Designing a minibinder against phytanoyl-CoA dioxygenase

This site on phytanoyl-CoA dioxygenase asks a binder to cover a small nonpolar patch set among charged and polar side chains. Shielding the patch from water is favorable, but polar groups buried along with it need new partners, and both acids and bases lie close by. The structures and binding effects described here are computed predictions, and experiments might show something different.

Target sequence: MNLSSNGIPIPFSPELFGPLRATSTDPLPDPVALRERLRTDGYLYLPGFLDREEVLRLRGRYFSRLPPGFLAPGTSAREGVFSGRVPDGLPEHGVPGHPAHDFVRSETFDRFLDDPRLRKLATDLLDGDARMLPRRILRHFHRGARRASRAHVDFDYMDEGSPDVVTTWIPVGDCPPQSGALVYLEGSHRLPPEAYEPLRDTTDRPDDRRQICHDLEFTARSLRRRWLWTDFAAGDVMVHVPRVIHASLDATTDAMRLSIDTRFVRQSDTPDPRWLRAWSADDGA

Starting binder, 64 residues: SKKKFYRIVSDSEEIIKELYKEYKKILEKLASENPNISYLLKHNGYDDGGKIKYQVLITIEIAD

Structure prediction before any mutation:
């Protein structure tokens, strides 16, 4: 398997990669056990938590909005096969005028995310009535697209509010490593920030210190931890804590990568105000 | 233990390869003379938004 992040190859070996641990979804463990698992691992990997067909319908609805020529001829929208060329005149992803910007504001998107299973899960994990924050991000990558997410912790992007936040990450389609899946640095939520703070001096984006490092092999070896991975399927859900280090791999397959990330806080807690409005690429978060 | 991290970047593969060789010599000597010091050293090219760049990455760890 030839994996890379931001064009930098990563050897696929047992010293650098290990499996994400699944949490049963049929049935889910009770809330105490879920919270203990989340504390121990810094994440929950929930295979099949959502209905696969509902996720694939959402995938098709988004890709149907792309301008002509974006999808490969003779393929369905929900397959999401890249033509190899982005049509001229399309604004940047998440900017007004791009289909993603309208889609995250659509009734279709709202209905999908207004799922009582997601709210109940967040409520159980936060041990209190939870709400989804309005900034819900749709990420779309194709071969040759924008850079993969560098190693980071979510807290660095939401540090002006309550730290009691959980993120849900939802692959909107099948998402094996080569399609640009998330990877999680094993046990990194337990690292004191001082352990990796100097690593930020090695980032390829010195103007944005919220990025820990762009080289995932170097990050893993320097911190003596593995990148945890799986073959994500449509219907899977990840939950993760604000301080777990994670990143994404390059999307190098023809099937395009689509995913949603959302955040939940308790109703009683004050969230970071940058997360209180619908997502836009220029919204300062 | 304490860790220190360094990165050097260049548009020149030749410069980065030479720096890698020099740092390898320095770090091998440092670790051989100091049992409490270990290191990681790598170099590679990568695509930075359509432009190829080259880097040397160094971790130095000093054990308690």

The target's Pro198, Leu199 and Phe218 form the patch on helical segments, with Asp204, His214, Asp215, Glu217, Ser222 and Arg224 among the surrounding residues. The binder faces them with three strands. Strand 1 carries Lys3, Phe5 and Arg7, strand 2 includes Leu40, Lys42, Tyr46 and Asp48, and strand 3 supplies Gln55, Leu57, Thr59 and Glu61. Every substitution is in the binder, and each trial is built on and compared with the current lead, the best design up to that point.

Trial 1, K3I, is predicted to make a far poorer binder. On strand 1, Lys3 hydrogen bonds to the backbone of target Ser222, although its charge lies near that of target Arg224. Isoleucine removes the like charge but cannot make that bond, and the variant has no reliable placement on the target. The bond may matter in this background, but there are no new contacts to confirm it.

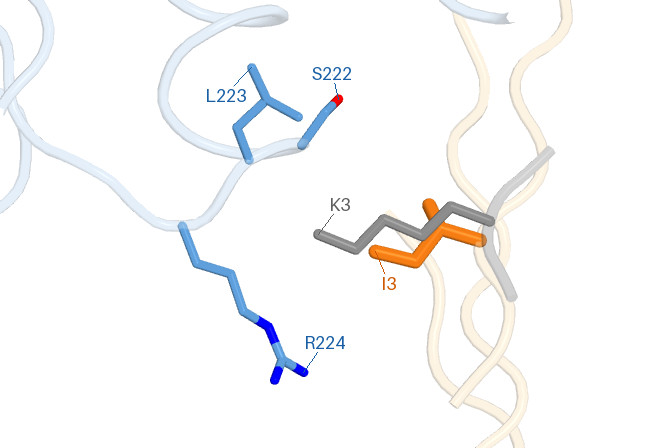
K3I is shown near target Ser222, Leu223 and Arg224, with the old side chain gray, the new one orange and target residues blue. Dashes in these pictures mark polar contacts in a single prediction; the description keeps to bonds found in a majority of the models.

In trial 2, D47P greatly strengthens the predicted association. Asp47 on strand 2 only grazes target Asn6, whereas proline rests against target Gly7. Binder Asn44 also gains a hydrogen bond to target Asp215, while binder Asp48 loses its salt bridge to target Arg147. Proline restricts the backbone and often disrupts strands, but here it may hold a shape that suits the target's loop. This variant becomes the current lead.

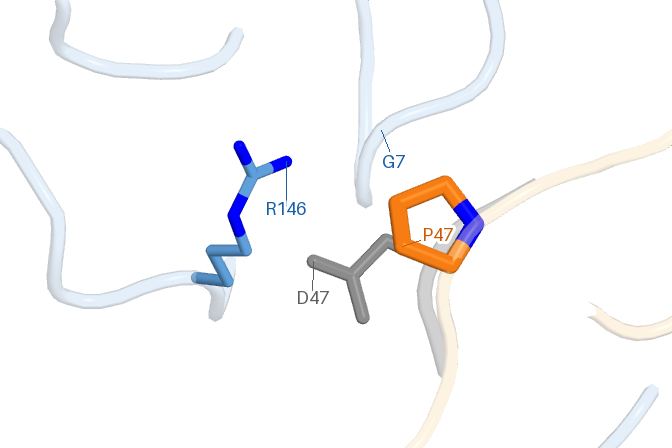
D47P is shown with target Gly7 and Arg146.

Trial 3, F5V+L40F+Y46K, is flagged for a large predicted loss of affinity. Val5 keeps the contacts with target Pro198 and Leu199 and adds Thr202 and Phe218. Binder Phe40 exchanges target Ser222 for Phe218, and binder Lys46 forms a salt bridge with target Asp204 but approaches the positive Arg150. New contacts need not mean a better fit: valine offers less surface to bury than phenylalanine, and repulsion may offset the lysine's bridge. The three effects cannot be separated.

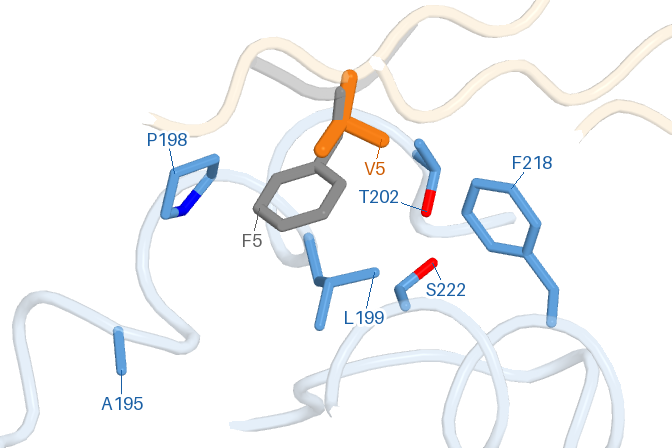
F5V is shown among target Pro198, Leu199, Thr202 and Phe218.

Following Y46F+Q55N+L57I in trial 4, the modelled complex is much less stable. In the current lead, binder Tyr46 touches target Ile8, binder Gln55 hydrogen bonds to target His214 and Asp215, and binder Leu57 lies against target Asp215 and Phe218. The substitutions look conservative, removing a hydroxyl, shortening an amide side chain and moving a branch point, yet together they leave no dependable binding arrangement. Exact reach and shape may matter here.

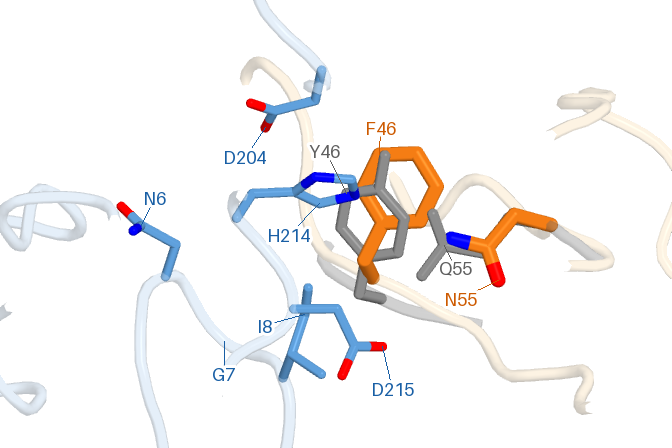
Y46F and Q55N are overlaid on the earlier design's pose, near target Ile8, His214 and Asp215.

What R7F+K24L+L40I does to predicted binding in trial 5 is reduce it sharply. Binder Arg7 lies along target Thr202, Asp204 and His214, polar surroundings that probably suit phenylalanine poorly. Binder Leu40 meets target Arg221 and Ser222, while Lys24, on the binder's first helix, has no lasting contact. The variant cannot be placed with confidence, so the responsible substitution is uncertain.

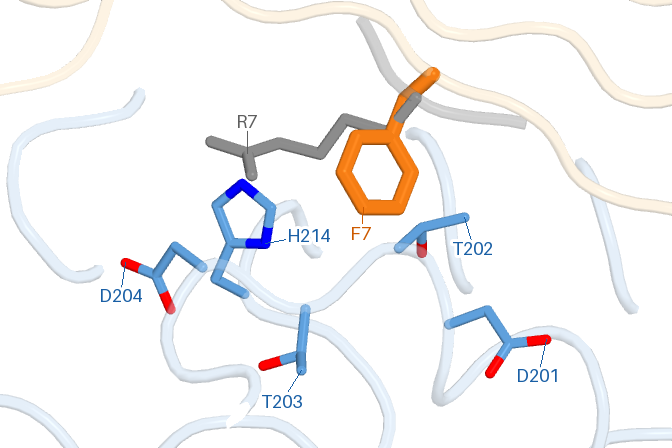
R7F is overlaid on the earlier design's pose, beside target Thr202, Asp204 and His214.

With R7S in trial 6, the computed association seems to deteriorate severely. Serine keeps none of arginine's contacts with target Thr202, Asp204 and His214. Other contacts rearrange too: binder Tyr46 reaches target His214, but binder Gln55 loses its hydrogen bond to that residue and binder Pro47 leaves target Gly7. This single substitution suggests that arginine's long, charged side chain helps seat the binder against the target's loops.

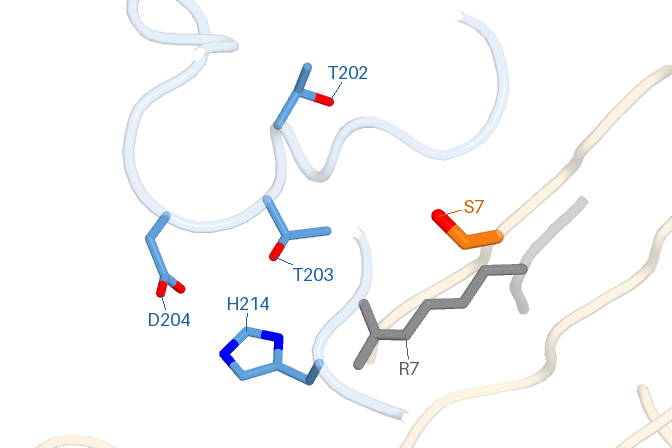
R7S is shown with target Thr202, Thr203, Asp204 and His214.

Trial 7, F5M+K42Y+Y46R, is predicted to leave a much poorer binder. It takes binder Phe5's ring away from target Pro198 and Leu199, removes the charge that pairs binder Lys42 with target Asp215 and Glu217, and puts a charge where binder Tyr46 meets target Ile8. Any of these could be costly, and no trustworthy pose emerges to distinguish them.

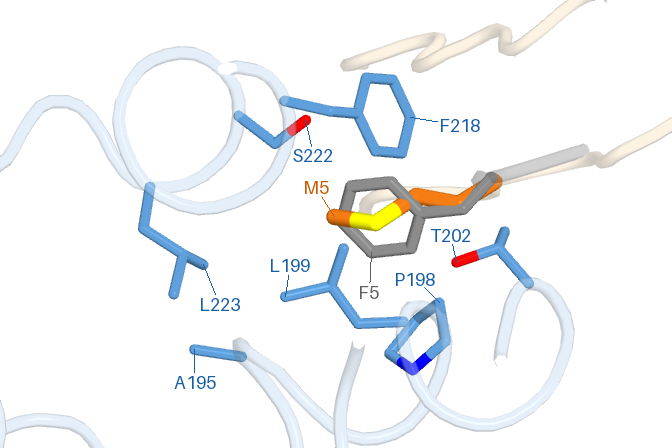
F5M is shown near target Pro198, Leu199, Phe218 and Ser222.

In trial 8, E61K greatly weakens the modelled association. Glu61 on strand 3 forms a salt bridge with target Arg224, and with lysine there the binder finds no well-defined position. The likely reason is that reversing the charge turns an attraction into a repulsion.

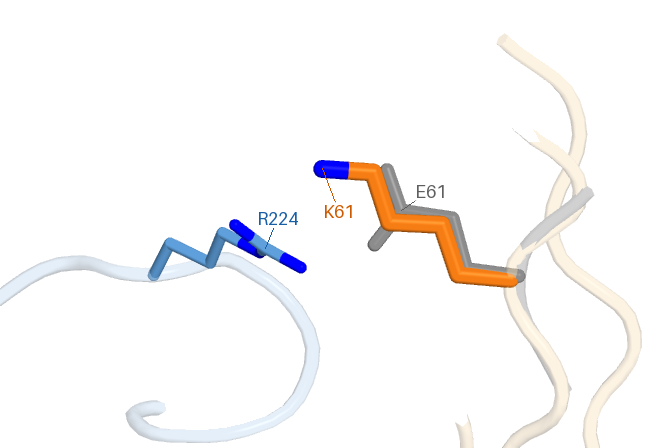
E61K is overlaid on the earlier design's pose, next to target Arg224.

The prediction for trial 9, K3I+R7K+T59E, flags a large affinity loss. Binder Ile3 makes no persistent contact. Binder Lys7 hydrogen bonds to the backbone of target Thr202 and Thr203 but lacks arginine's contacts with Asp204 and His214. On strand 3, Glu59 still touches target Phe218 and Ser222, without threonine's hydrogen bond to the serine. An unpaired acid beside an aromatic ring may be part of the cost, though the trial does not isolate it.

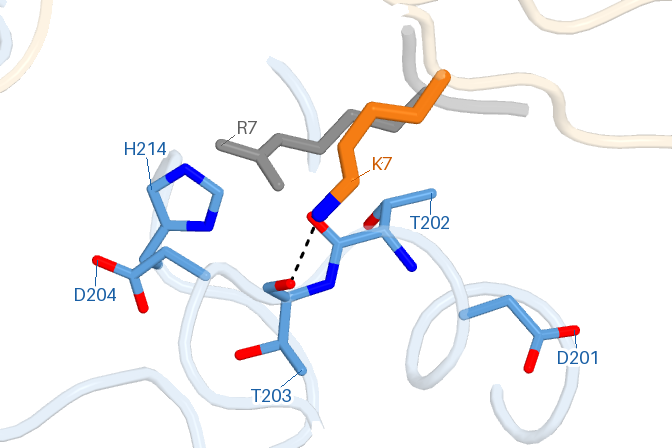
R7K is shown with target Thr202, Thr203, Asp204 and His214.

Following T59L in trial 10, the complex is predicted to be far less stable. Leucine touches target Ser222 but loses both the hydrogen bond to it and the contact with Phe218. The binder shifts, bringing its Phe5 and Leu40 onto target Phe218 and drawing its Arg7 off target Thr202 and Asp204. Threonine seems to fit because it offers a methyl group and a hydroxyl in little space.

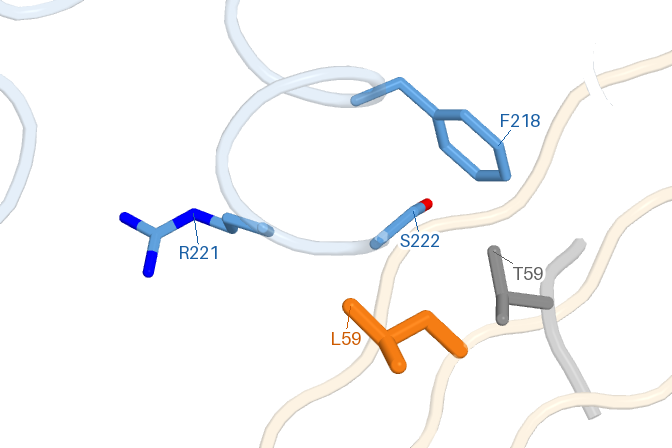
T59L is shown beside target Phe218, Arg221 and Ser222.

The expected effect of F5L in trial 11 is to reduce binding. Leucine retains target Pro198 and Leu199 and exchanges Ser222 for Thr202 and Phe218. Elsewhere, binder Lys42 comes off target Phe218, and binder Asn44 loses its hydrogen bond to target Asp215. Nonpolar character alone appears insufficient at position 5, where the flat ring may help set how the neighboring strands sit.

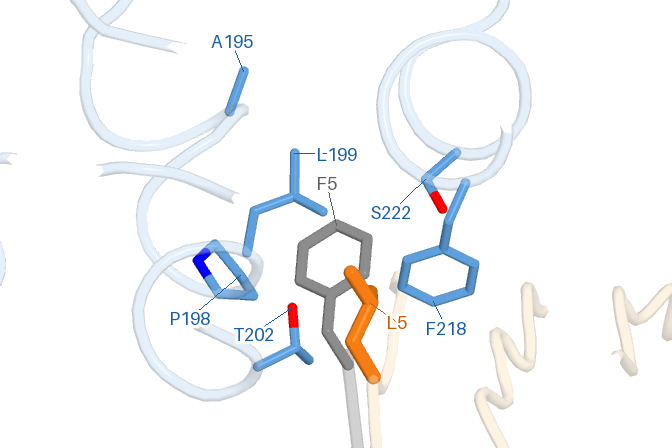
F5L is shown among target Pro198, Leu199, Thr202 and Phe218.

With F5R+R7Q+Q55L in trial 12, the predicted association seems to deteriorate greatly. A charge replaces the binder's ring at the nonpolar patch, a shorter neutral side chain replaces its arginine near target Asp204, and leucine cannot reproduce glutamine's hydrogen bonds to target His214 and Asp215. All are plausible mismatches, but the variant's placement is too uncertain to say more.

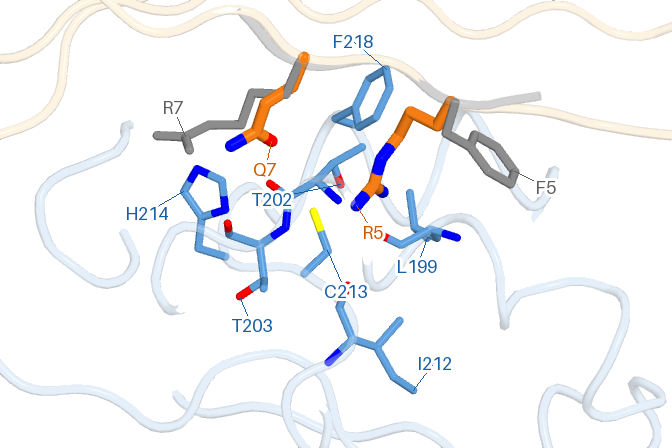
F5R and R7Q are overlaid on the earlier design's pose, near target Leu199, Thr202, His214 and Phe218.

Trial 13, K42R, is predicted to leave binding about the same. Arginine on strand 2 preserves the salt bridges to target Asp215 and Glu217 and the contact with Phe218, adding some packing against Glu217. Either long, positive side chain apparently serves. The current lead keeps Lys42.

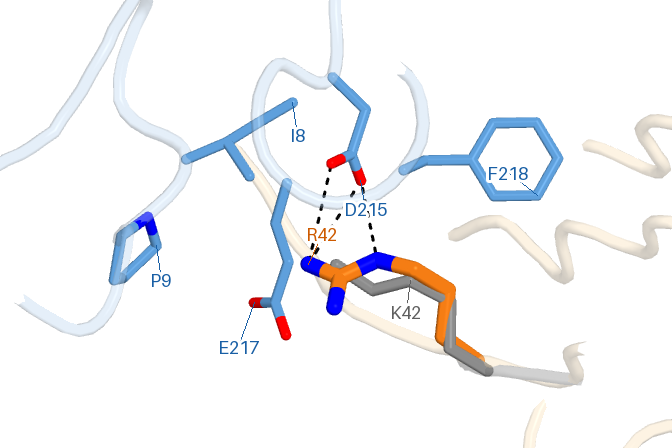
K42R is shown with target Asp215, Glu217 and Phe218.

In trial 14, K3I+E18K+D48Y strengthens the computed association. Binder Ile3 gives up the backbone hydrogen bond to target Ser222, removes the like charge near Arg224 and settles against Pro198. Binder Tyr48 trades aspartate's salt bridge with target Arg205 for packing against Asp204. Position 18, on the binder's first helix, has no steady contact before or after. Meanwhile, binder Phe5 moves from target Ser222 to Cys213 and Phe218, and binder Arg7 loses packing against target Thr202 and Asp204 and nears Arg150.

Fuller coverage of the nonpolar patch may explain the gain, but no single substitution can be credited. K3I alone is harmful in the starting design, so either its effect depends on its surroundings or the other changes outweigh it. All three substitutions join D47P in the current lead.

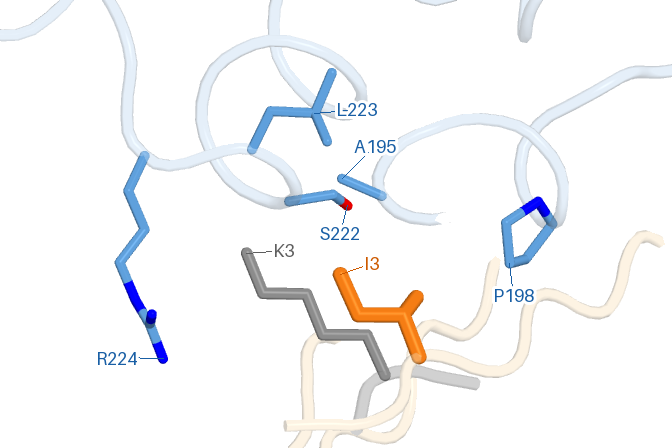
K3I is shown near target Ala195, Pro198, Ser222 and Arg224.

Trial 15, N44Y, is flagged for a steep drop in predicted affinity. Tyrosine on strand 2 keeps the hydrogen bond to target Asp215 and adds a contact with Ile8. However, binder Tyr46 loses its own contact with that isoleucine, and binder Tyr48 leaves target Asp204. The larger ring may be gaining its place at its neighbors' expense.

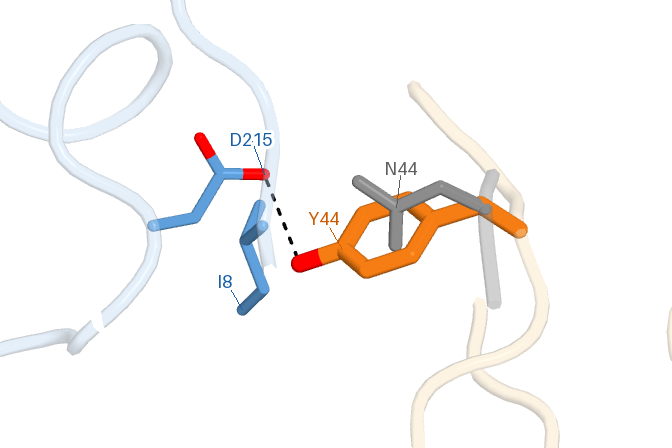
N44Y is shown with target Ile8 and Asp215.

Following T59K in trial 16, the modelled complex is less stable. Lysine hydrogen bonds to the backbone of target Ser222, but it loses Phe218 and brings a positive charge near Arg224. Binder Arg7 also loses a salt bridge with target Asp201. As with leucine, a larger side chain seems unable to match threonine's combination of packing and hydrogen bonding.

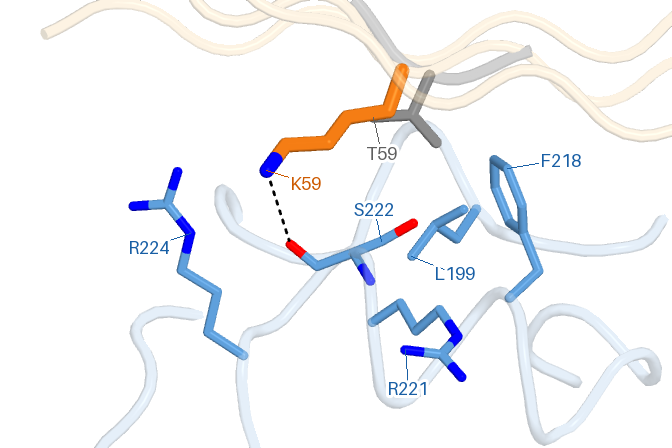
T59K is shown beside target Phe218, Ser222 and Arg224.

What L40F+Y46R+T59D does in trial 17 is greatly reduce predicted binding. In the current lead, binder Leu40 and Thr59 both lie against target Phe218 and Ser222, and binder Tyr46 touches target Ile8 and His214. The variant adds bulk or charge at these positions and has no convincing pose. The result agrees with earlier trials at all three, without showing which matters most.

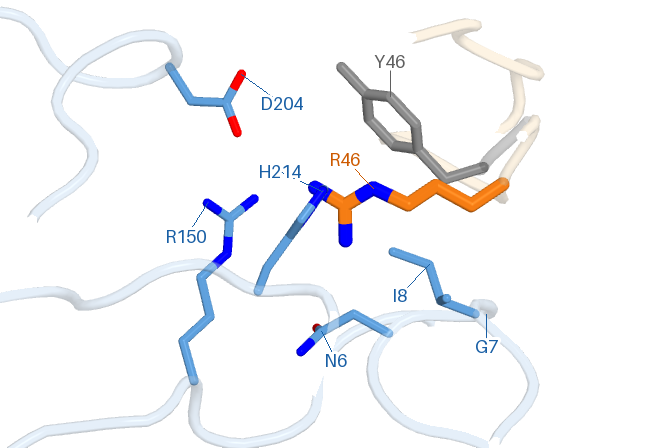
Y46R is overlaid on the earlier design's pose, near target Ile8, Arg150, Asp204 and His214.

The best design overall is that of trial 14, which carries K3I+E18K+D47P+D48Y. It is predicted to bind far better than the starting design, and its interface is modelled with confidence.

Final binder: SKIKFYRIVSDSEEIIKKLYKEYKKILEKLASENPNISYLLKHNGYPYGGKIKYQVLITIEIAD

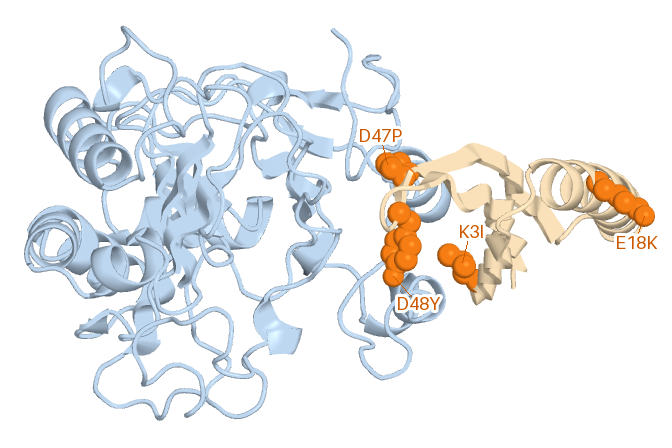
The whole final complex is shown with the target pale blue, the binder pale orange and the side chains changed by K3I+E18K+D47P+D48Y as orange spheres.

The predictions favor a binder that covers the target's Pro198, Leu199 and Phe218 with an aromatic ring at position 5, supported by leucines at 40 and 57. Beside these, position 59 does best as a compact threonine that touches target Phe218 and hydrogen bonds to Ser222. The binder's charges should complement the rim, with arginine at 7 for target Asp201 and Asp204, lysine or arginine at 42 for target Asp215 and Glu217, and glutamate at 61 for target Arg224.

Along the target's loops, the predictions favor proline at binder position 47, the only gain traced to a single substitution, and a small hydrogen-bonding asparagine at 44. Binder Ile3 and Tyr48 are supported only as a set with Lys18, and the case for keeping Leu40, Tyr46, Gln55 and Leu57 also rests on combined substitutions. The changes to avoid, by these predictions, are removing the ring at 5, shortening the side chain at 7, adding bulk at 44 or 59, and reversing the charge at 61.